# A minibinder against an archaeal GINS protein

The binder covers a mostly helical surface where hydrophobic side chains lie between charged residues and a proline-containing loop. The target is a GINS subunit domain-containing protein from a Candidatus Bathyarchaeota archaeon. All structures and binding changes here are computed, not measured in a laboratory.

Target sequence: MQWKERVQKIGQITKLPENFYPKLRRYLKELKETASKKPEKMREYEKVIQLTRDIVNSRLKKIVSLASAPAQTEQILRNLTEEERFLYDRLYKLISEWRTQIIEYEEEGEE

Starting 84-residue binder: SDKAIEKFMKKVKKRSPKAYEAMEKFAKKHPKLFKIMVKFALFIAGEDNLPAAYRLLMLSMQIRGGLDEDEFEEFEDDFDDDDQ

Computed backbone of the complex, before any changes:
Amino acid sequence: MQWKERVQKIGQITKLPENFYPKLRRYLKELKETASKKPEKMREYEKVIQLTRDIVNSRLKKIVSLASAPAQTEQILRNLTEEERFLYDRLYKLISEWRTQIIEYEEEGEE
Amino acid sequence: SDKAIEKFMKKVKKRSPKAYEAMEKFAKKHPKLFKIMVKFALFIAGEDNLPAAYRLLMLSMQIRGGLDEDEFEEFEDDFDDDDQ
């Protein structure tokens, strides 16, 4: 039981620092400008870009999973950034509407 | 800076010795990447926000296979505000 509870907590999304995505964009811009002047910094820039893609992809997968499940508590949703919460809300609505259309289309026979 | 990285690592070692050991293990295998990951975490979270920088570094390590889920959960508990 302890491990199942801890695994369920790990399956939740971890909180990112405030203003994560704006700060990330600024950091990438600064690294790109530095790499354009110093070729040895290009490898660092490329590694940060790949790290960024990996983080964004990991977060996207979790957001889609959360949006596909029943409505999440505000405690869980508080761990999303503003940009991620906007995406979550739109995905949740879209997926919910699709499910309703599938079920109600067959039940009503209308439209 | 390297001095900011050293200050951060000292705080991690004091708060979670096991997390520090995992970070050293990762750093031995990937010294340049680890330094990049710490600089990334400190820039994004701010050098004065240990919990946020720590969580971002752990996430980066987990994504790159430097932490499994059990280790991540254990180390996150060491920095859990509920216990602190």

Each mutant is made from, and compared with, the parent sequence, meaning the best design so far. Residues belong to the binder unless marked as the target's.

## Mutant 1

In the parent sequence, Lys39 forms a salt bridge with target Glu44 and Ala45 rests on target Pro17; Glu69 and Asp77 lack steady contacts. Does p.Lys39Thr/p.Ala45Val/p.Glu69Lys/p.Asp77Ile gain or lose predicted affinity?

It loses a great deal, and no reliable pose emerges. Losing the bridge or crowding the proline could contribute, but the substitutions cannot be separated.

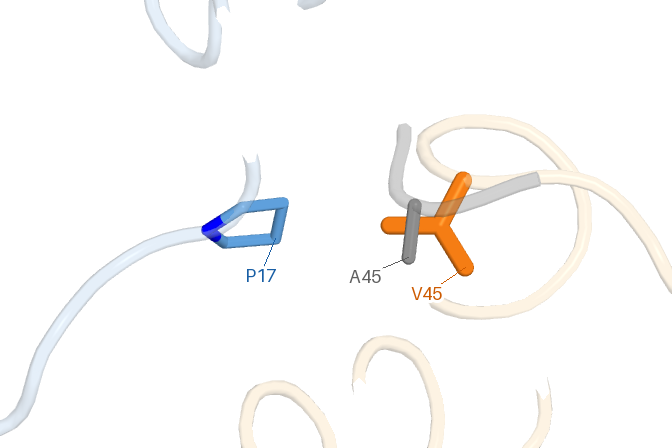
p.Ala45Val beside target Pro17, with the old side chain gray, the new one orange and the target blue. Dashes in these pictures mark polar contacts in a single prediction; the description keeps to bonds found in a majority of the models.

## Mutant 2

Phe72, in helix 5, grazes target Thr14. Is p.Phe72Glu likely to make the binder stickier?

Yes, it is predicted to be stickier and becomes the parent sequence. Glu72 has no steady partner, but Arg55 gains a hydrogen bond to the backbone of target Lys15. An acidic side chain may suit this peripheral position better than an aromatic ring.

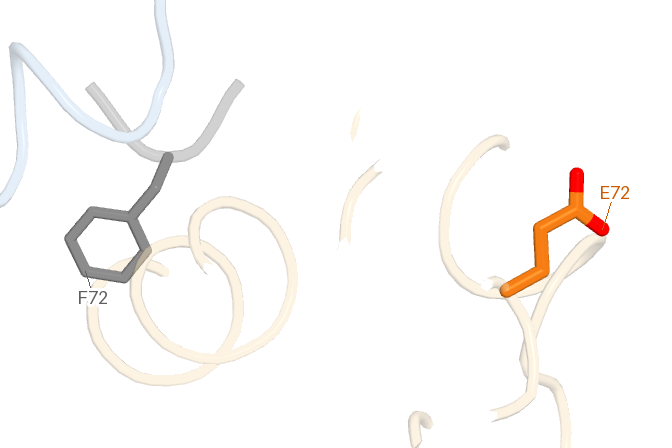
p.Phe72Glu, with the old binder overlaid on the new pose and no target residue near enough to draw.

## Mutant 3

Glu69 now brushes target Gln2 and Trp3. Is p.Glu69Asp a gain-of-affinity substitution?

No, predicted affinity is about unchanged, so the parent sequence stays. The pose shifts and the shorter aspartate has no steady contact, suggesting those glancing touches matter little.

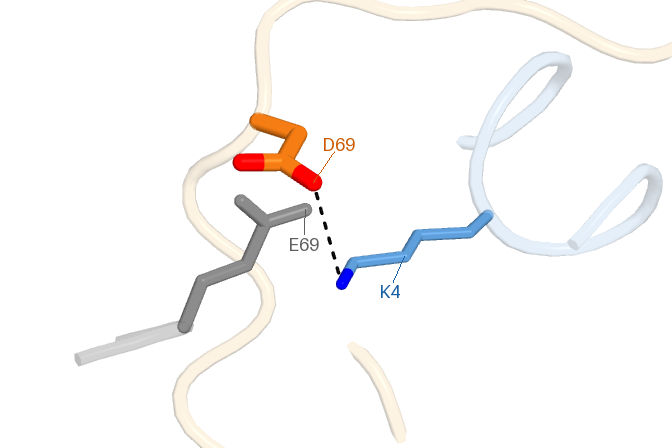
p.Glu69Asp near target Lys4, with the old binder overlaid on the new pose.

## Mutant 4

Arg64, in helix 4, forms a salt bridge with target Asp54. True or false: with p.Arg64Lys, the binder no longer binds as well as the parent sequence?

False; modelled binding improves, and the substitution is kept. In a shifted pose, Lys64 retains the bridge and also lies against target Leu51. That added nonpolar contact may explain the gain.

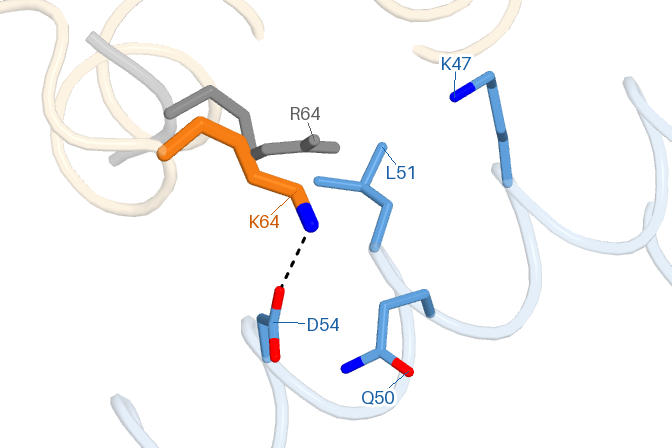
p.Arg64Lys with target Lys47, Gln50, Leu51 and Asp54.

## Mutant 5

Phe40, in helix 3, nestles among target Phe20, Leu24, Tyr27, Val48, Leu51 and Ile55. Ile63 touches target Asp54, Ile55 and Ser58, Lys64 meets target Leu51 and Asp54, and Glu73 grazes target Lys9. Which way does binding move with p.Phe40Met/p.Ile63Asp/p.Lys64Glu/p.Glu73Leu?

Downward, in the prediction. Met40 reaches only target Tyr27 and Leu51. Asp63 hydrogen-bonds to target Ser58, but it and Glu64 both sit near the negative target Asp54. Reduced hydrophobic packing is a plausible contributor.

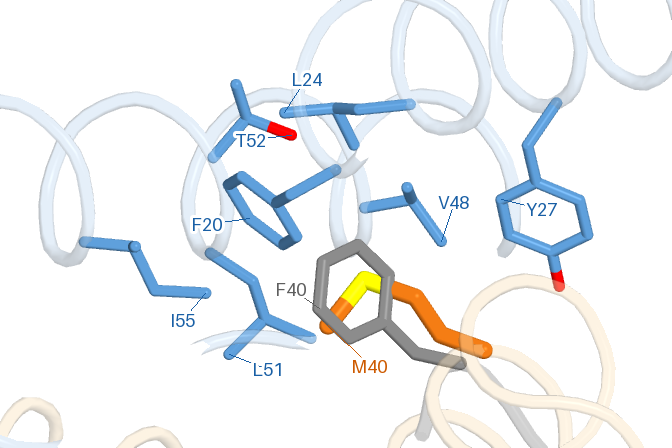
p.Phe40Met amid target Phe20, Leu24, Tyr27, Val48, Leu51 and Ile55.

## Mutant 6

Ala52, in helix 4, rests on target Pro17. Does p.Ala52Gly retain less affinity than the parent sequence?

No, computed affinity is about the same, and the alanine stays. The pose shifts and glycine only skims the proline, so the methyl group seems dispensable.

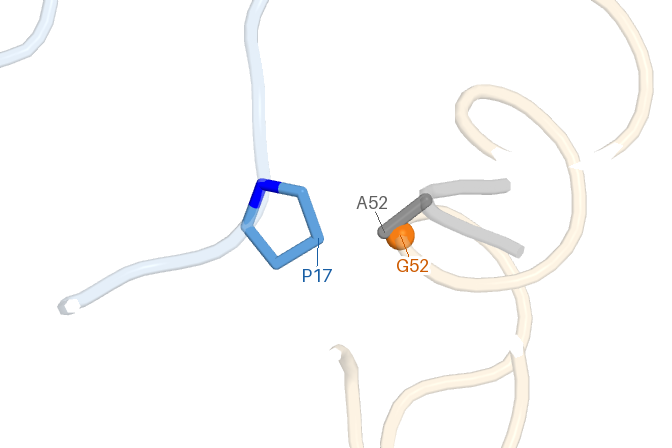
p.Ala52Gly beside target Pro17.

## Mutant 7

Lys32 and Asp82 lack steady contacts, Ile63 touches target Asp54, Ile55 and Ser58, and Glu73 grazes target Lys9. Does p.Lys32Phe/p.Ile63Val/p.Glu73Asp/p.Asp82Phe gain or lose affinity?

It gains predicted affinity, and all four substitutions enter the parent sequence. Phe32 lies against target Arg43, Glu44 and Lys47, whose long side chains offer nonpolar surface. Asp73 forms salt bridges with target Arg6 and Lys9 and a hydrogen bond with target Gln12. Val63 gives up target Ser58, Phe82 finds no steady partner, and Ser60 now meets target Leu51. Extending the interface plausibly helps, though no single substitution can be credited.

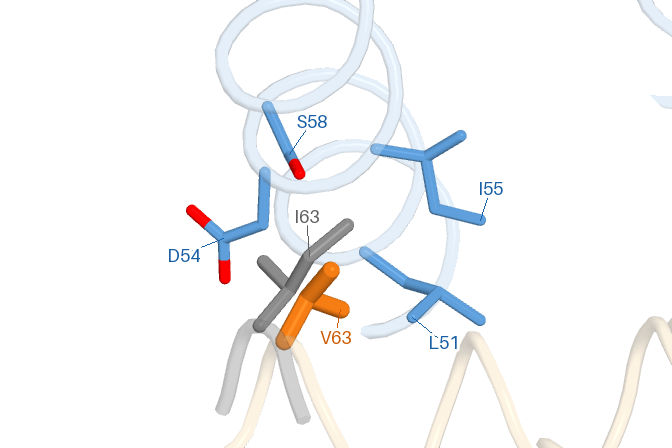
p.Ile63Val with target Leu51, Asp54, Ile55 and Ser58.

## Mutant 8

Glu72 now lightly touches target Thr14. Is p.Glu72Asp likely to make the binder stickier?

No, predicted binding is much the same, and glutamate stays. Asp72 has no steady contact, while Leu33 picks up target Lys47. Either acid seems to serve here.

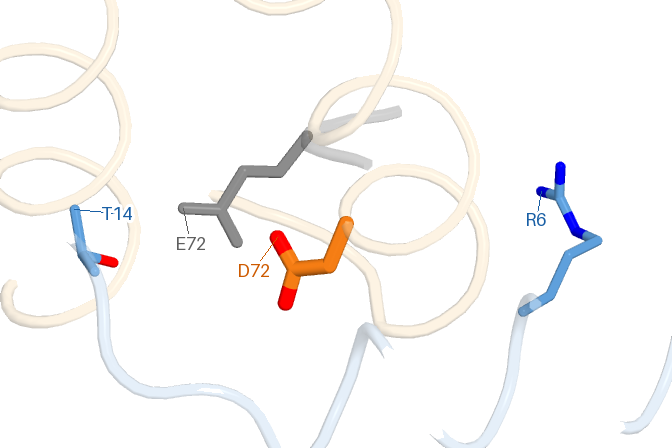
p.Glu72Asp near target Arg6 and Thr14.

## Mutant 9

Phe43 leans on target Tyr27, Ala45 on target Pro17 and Ser60 on target Leu51; Glu71 has no steady partner. Is p.Phe43Leu/p.Ala45Glu/p.Ser60Tyr/p.Glu71Asp a gain-of-affinity combination?

No, predicted affinity falls sharply, leaving no dependable pose. Enlarging two small interface residues may prevent a close fit, but there are no modelled contacts to confirm this.

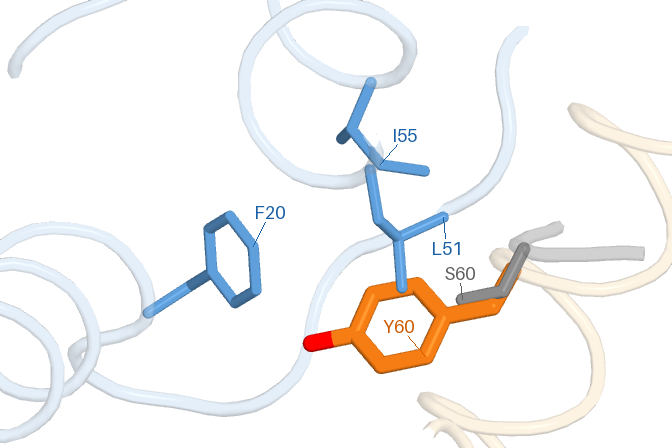
p.Ser60Tyr with target Phe20, Leu51 and Ile55.

## Mutant 10

Lys64 touches target Leu51 and pairs with target Asp54. True or false: with p.Lys64Glu, the binder no longer binds as well?

False; it is predicted to bind about as well, and lysine stays. Glu64 contacts both residues despite sharing the aspartate's charge. Packing against the leucine, common to lysine and glutamate, may matter more than the salt bridge. Charge reversal here therefore probably does not explain mutant 5 by itself.

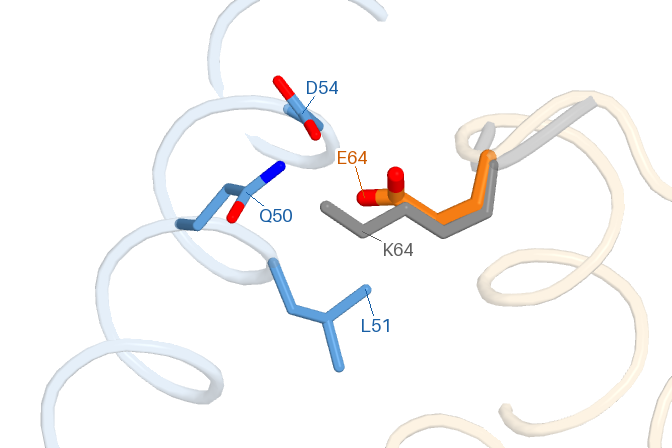
p.Lys64Glu with target Gln50, Leu51 and Asp54.

## Mutant 11

Glu69 has no steady contact in the current parent sequence. In which direction does p.Glu69Asn move binding?

Neither; the prediction hardly changes, and glutamate stays. Asn69 also lacks a partner, so the charge here appears unimportant.

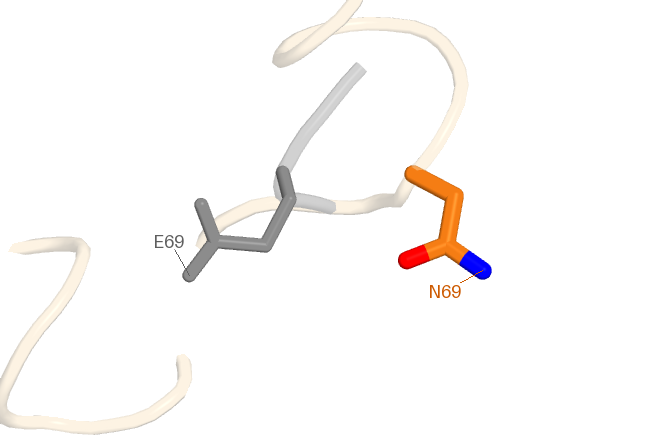
p.Glu69Asn, with the old binder overlaid on the new pose and no target residue within drawing range.

## Mutant 12

Phe40 fills the hydrophobic patch running from target Phe20 to Ile55. Does p.Phe40Asp retain less affinity than the parent sequence?

Yes, far less is predicted. Asp40 hydrogen-bonds to target Tyr27 and otherwise touches only target Val48, while Ile44 loses its packing against target Pro17, Lys23 and Leu24. A small charged group probably leaves the patch unfilled and is costly to bury.

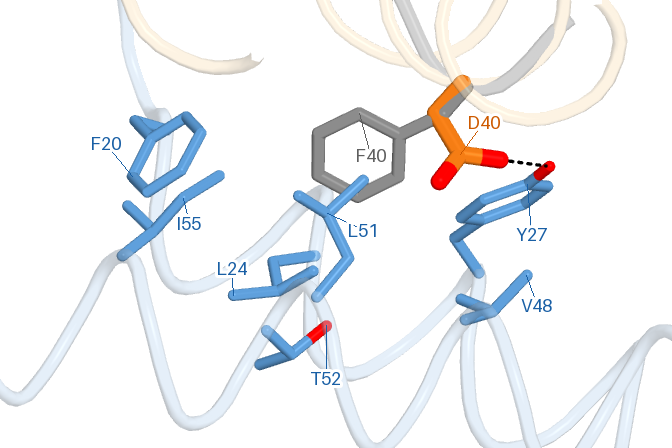
p.Phe40Asp amid target Phe20, Leu24, Tyr27, Val48, Leu51 and Ile55.

## Mutant 13

Ala52 touches target Pro17, Arg55 bonds to the target Lys15 backbone, Gln62 grazes target Lys62, and Asp73 engages target Arg6, Lys9 and Gln12. Does p.Ala52Val/p.Arg55Ser/p.Gln62Leu/p.Asp73Tyr gain or lose affinity?

It loses predicted affinity. Val52 keeps the proline, but in a shifted pose Ser55 bonds to target Glu5 and Tyr73 lies on target Val7. Phe40 and Ile44 each shed contacts. The lost polar network and looser core may both contribute.

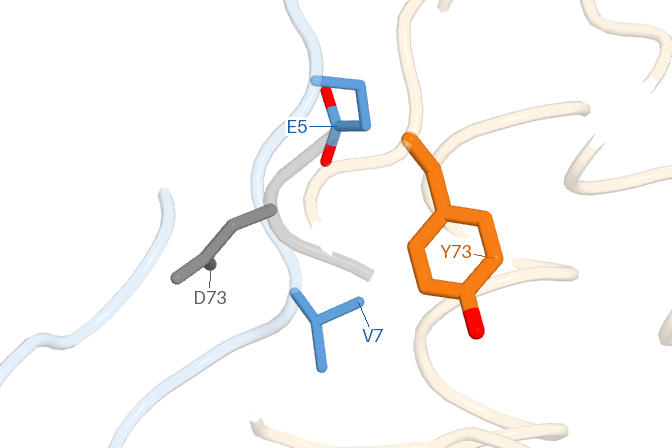
p.Asp73Tyr near target Glu5 and Val7, with the old binder overlaid on the new pose.

## Mutant 14

Phe32 covers target Arg43, Glu44 and Lys47, with Ile36 sharing the last two. Ala45 and Arg55 meet the target's loop at Pro17 and Lys15. Is p.Phe32Asp/p.Ile36Val/p.Ala45Tyr/p.Arg55Tyr likely to be stickier?

No, it is expected to be less sticky. Both tyrosines add packing and hydrogen bonds around target Pro17, but Asp32 only skims target Lys47. The pose shifts, and Phe40 and Ile44 both lose target Phe20. New contacts at the rim apparently fail to repay these losses.

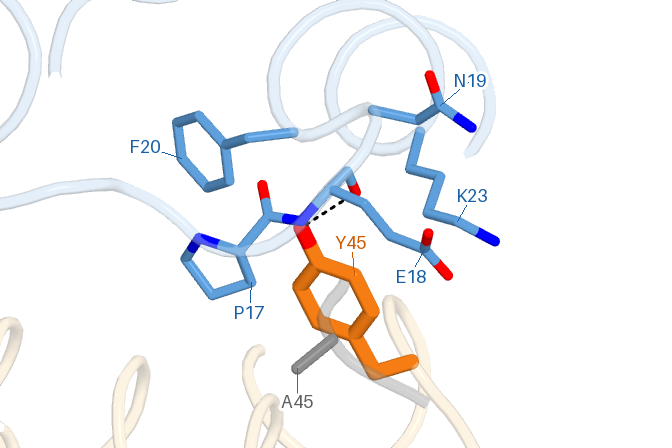
p.Ala45Tyr with target Pro17, Glu18, Asn19, Phe20 and Lys23.

## Mutant 15

Ile44 touches target Pro17, Phe20, Lys23 and Leu24, and its backbone hydrogen-bonds to that lysine. Is p.Ile44Leu a gain-of-affinity substitution?

No, modelled affinity is about level, and isoleucine stays. The pose shifts, Leu44 keeps everything but the proline, and Phe40 loses target Phe20. A similarly sized hydrophobic residue seems adequate.

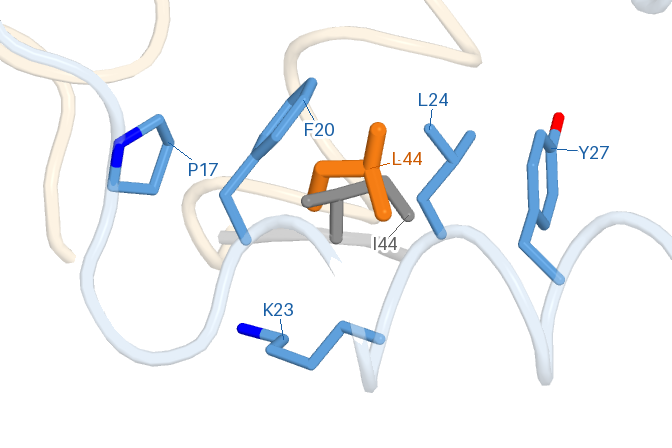
p.Ile44Leu with target Pro17, Phe20, Lys23, Leu24 and Tyr27.

## Mutant 16

Phe32 and Ile36 share target Glu44 and Lys47, Phe40 fills the hydrophobic patch, and Val63 touches target Asp54 and Ile55. True or false: with p.Phe32Trp/p.Ile36Thr/p.Phe40Trp/p.Val63Ile, the binder no longer binds as well?

True, and the predicted loss is large. Trp32 keeps only target Lys47, Thr36 makes just glancing contacts, and Ile63 adds target Ser58. Trp40 retains most of the patch, yet Ile44 and Ala45 leave target Pro17. The larger ring may prop the surfaces apart, though it is not tested alone.

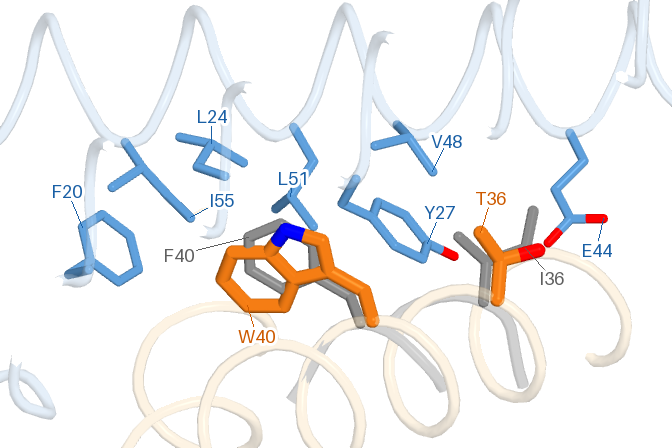
p.Phe40Trp and p.Ile36Thr with target Phe20, Leu24, Tyr27, Glu44, Val48, Leu51 and Ile55.

## Mutant 17

Phe32 covers target Arg43, Glu44 and Lys47, Phe43 leans on target Tyr27, Arg55 bonds to the target Lys15 backbone, and Ser60 touches target Leu51. Which way does binding go with p.Phe32Asp/p.Phe43Glu/p.Arg55Gln/p.Ser60Val?

Predicted binding deteriorates. Val60 keeps its contact, but Asp32 and Gln55 only brush the target, and Glu43 sits near the like charge of target Glu30. Ile44 also loses target Pro17 and its backbone hydrogen bond. Weaker packing and repulsion could both contribute.

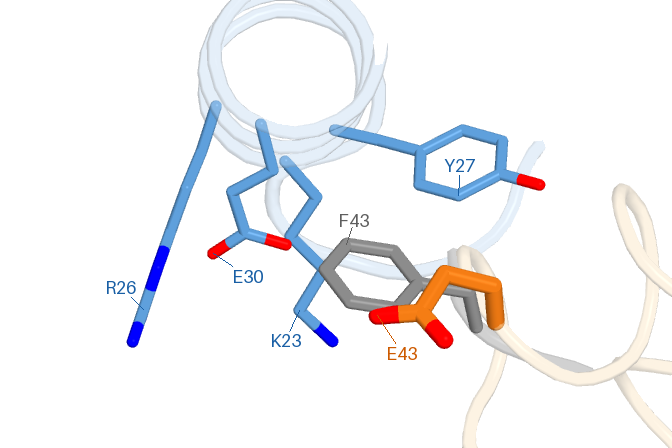
p.Phe43Glu with target Lys23, Arg26, Tyr27 and Glu30.

## What this target wants

The best design is mutant 7, which carries p.Lys32Phe/p.Ile63Val/p.Arg64Lys/p.Phe72Glu/p.Glu73Asp/p.Asp82Phe. Its interface is modelled with confidence, and its predicted binding is far better than the starting binder's.

Final sequence: SDKAIEKFMKKVKKRSPKAYEAMEKFAKKHPFLFKIMVKFALFIAGEDNLPAAYRLLMLSMQVKGGLDEDEEDEFEDDFDDFDQ

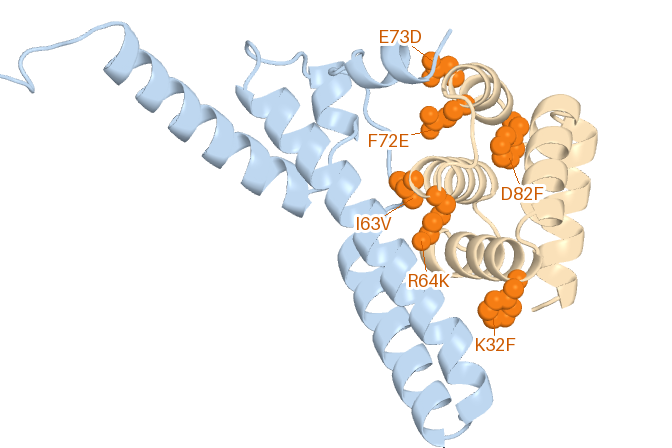
The final complex, with the target pale blue, the binder pale orange and side chains that differ from the start as orange spheres.

Above all, the predictions favor phenylalanine at position 40, filling the patch formed by target Phe20, Leu24, Tyr27, Val48, Leu51 and Ile55. They favor isoleucine or leucine at 44, with hydrophobic support from Ile36, Phe43, Leu56 and Val63.

At the edges, the favored design places Phe32 on the target's long charged side chains, Arg55 at the target Lys15 backbone, and Asp73 against target Arg6 and Lys9, although none of these is tested alone. Position 64 fares better with lysine than arginine and tolerates glutamate. Position 72 prefers an acid to phenylalanine, while 69 accepts several polar residues and 52 accepts alanine or glycine.

The clearest thing to avoid is aspartate at 40. Combinations that enlarge Ala45, alter Ser60, replace Phe32 or put methionine or tryptophan at 40 also fare worse in the predictions, though the blame within each remains uncertain.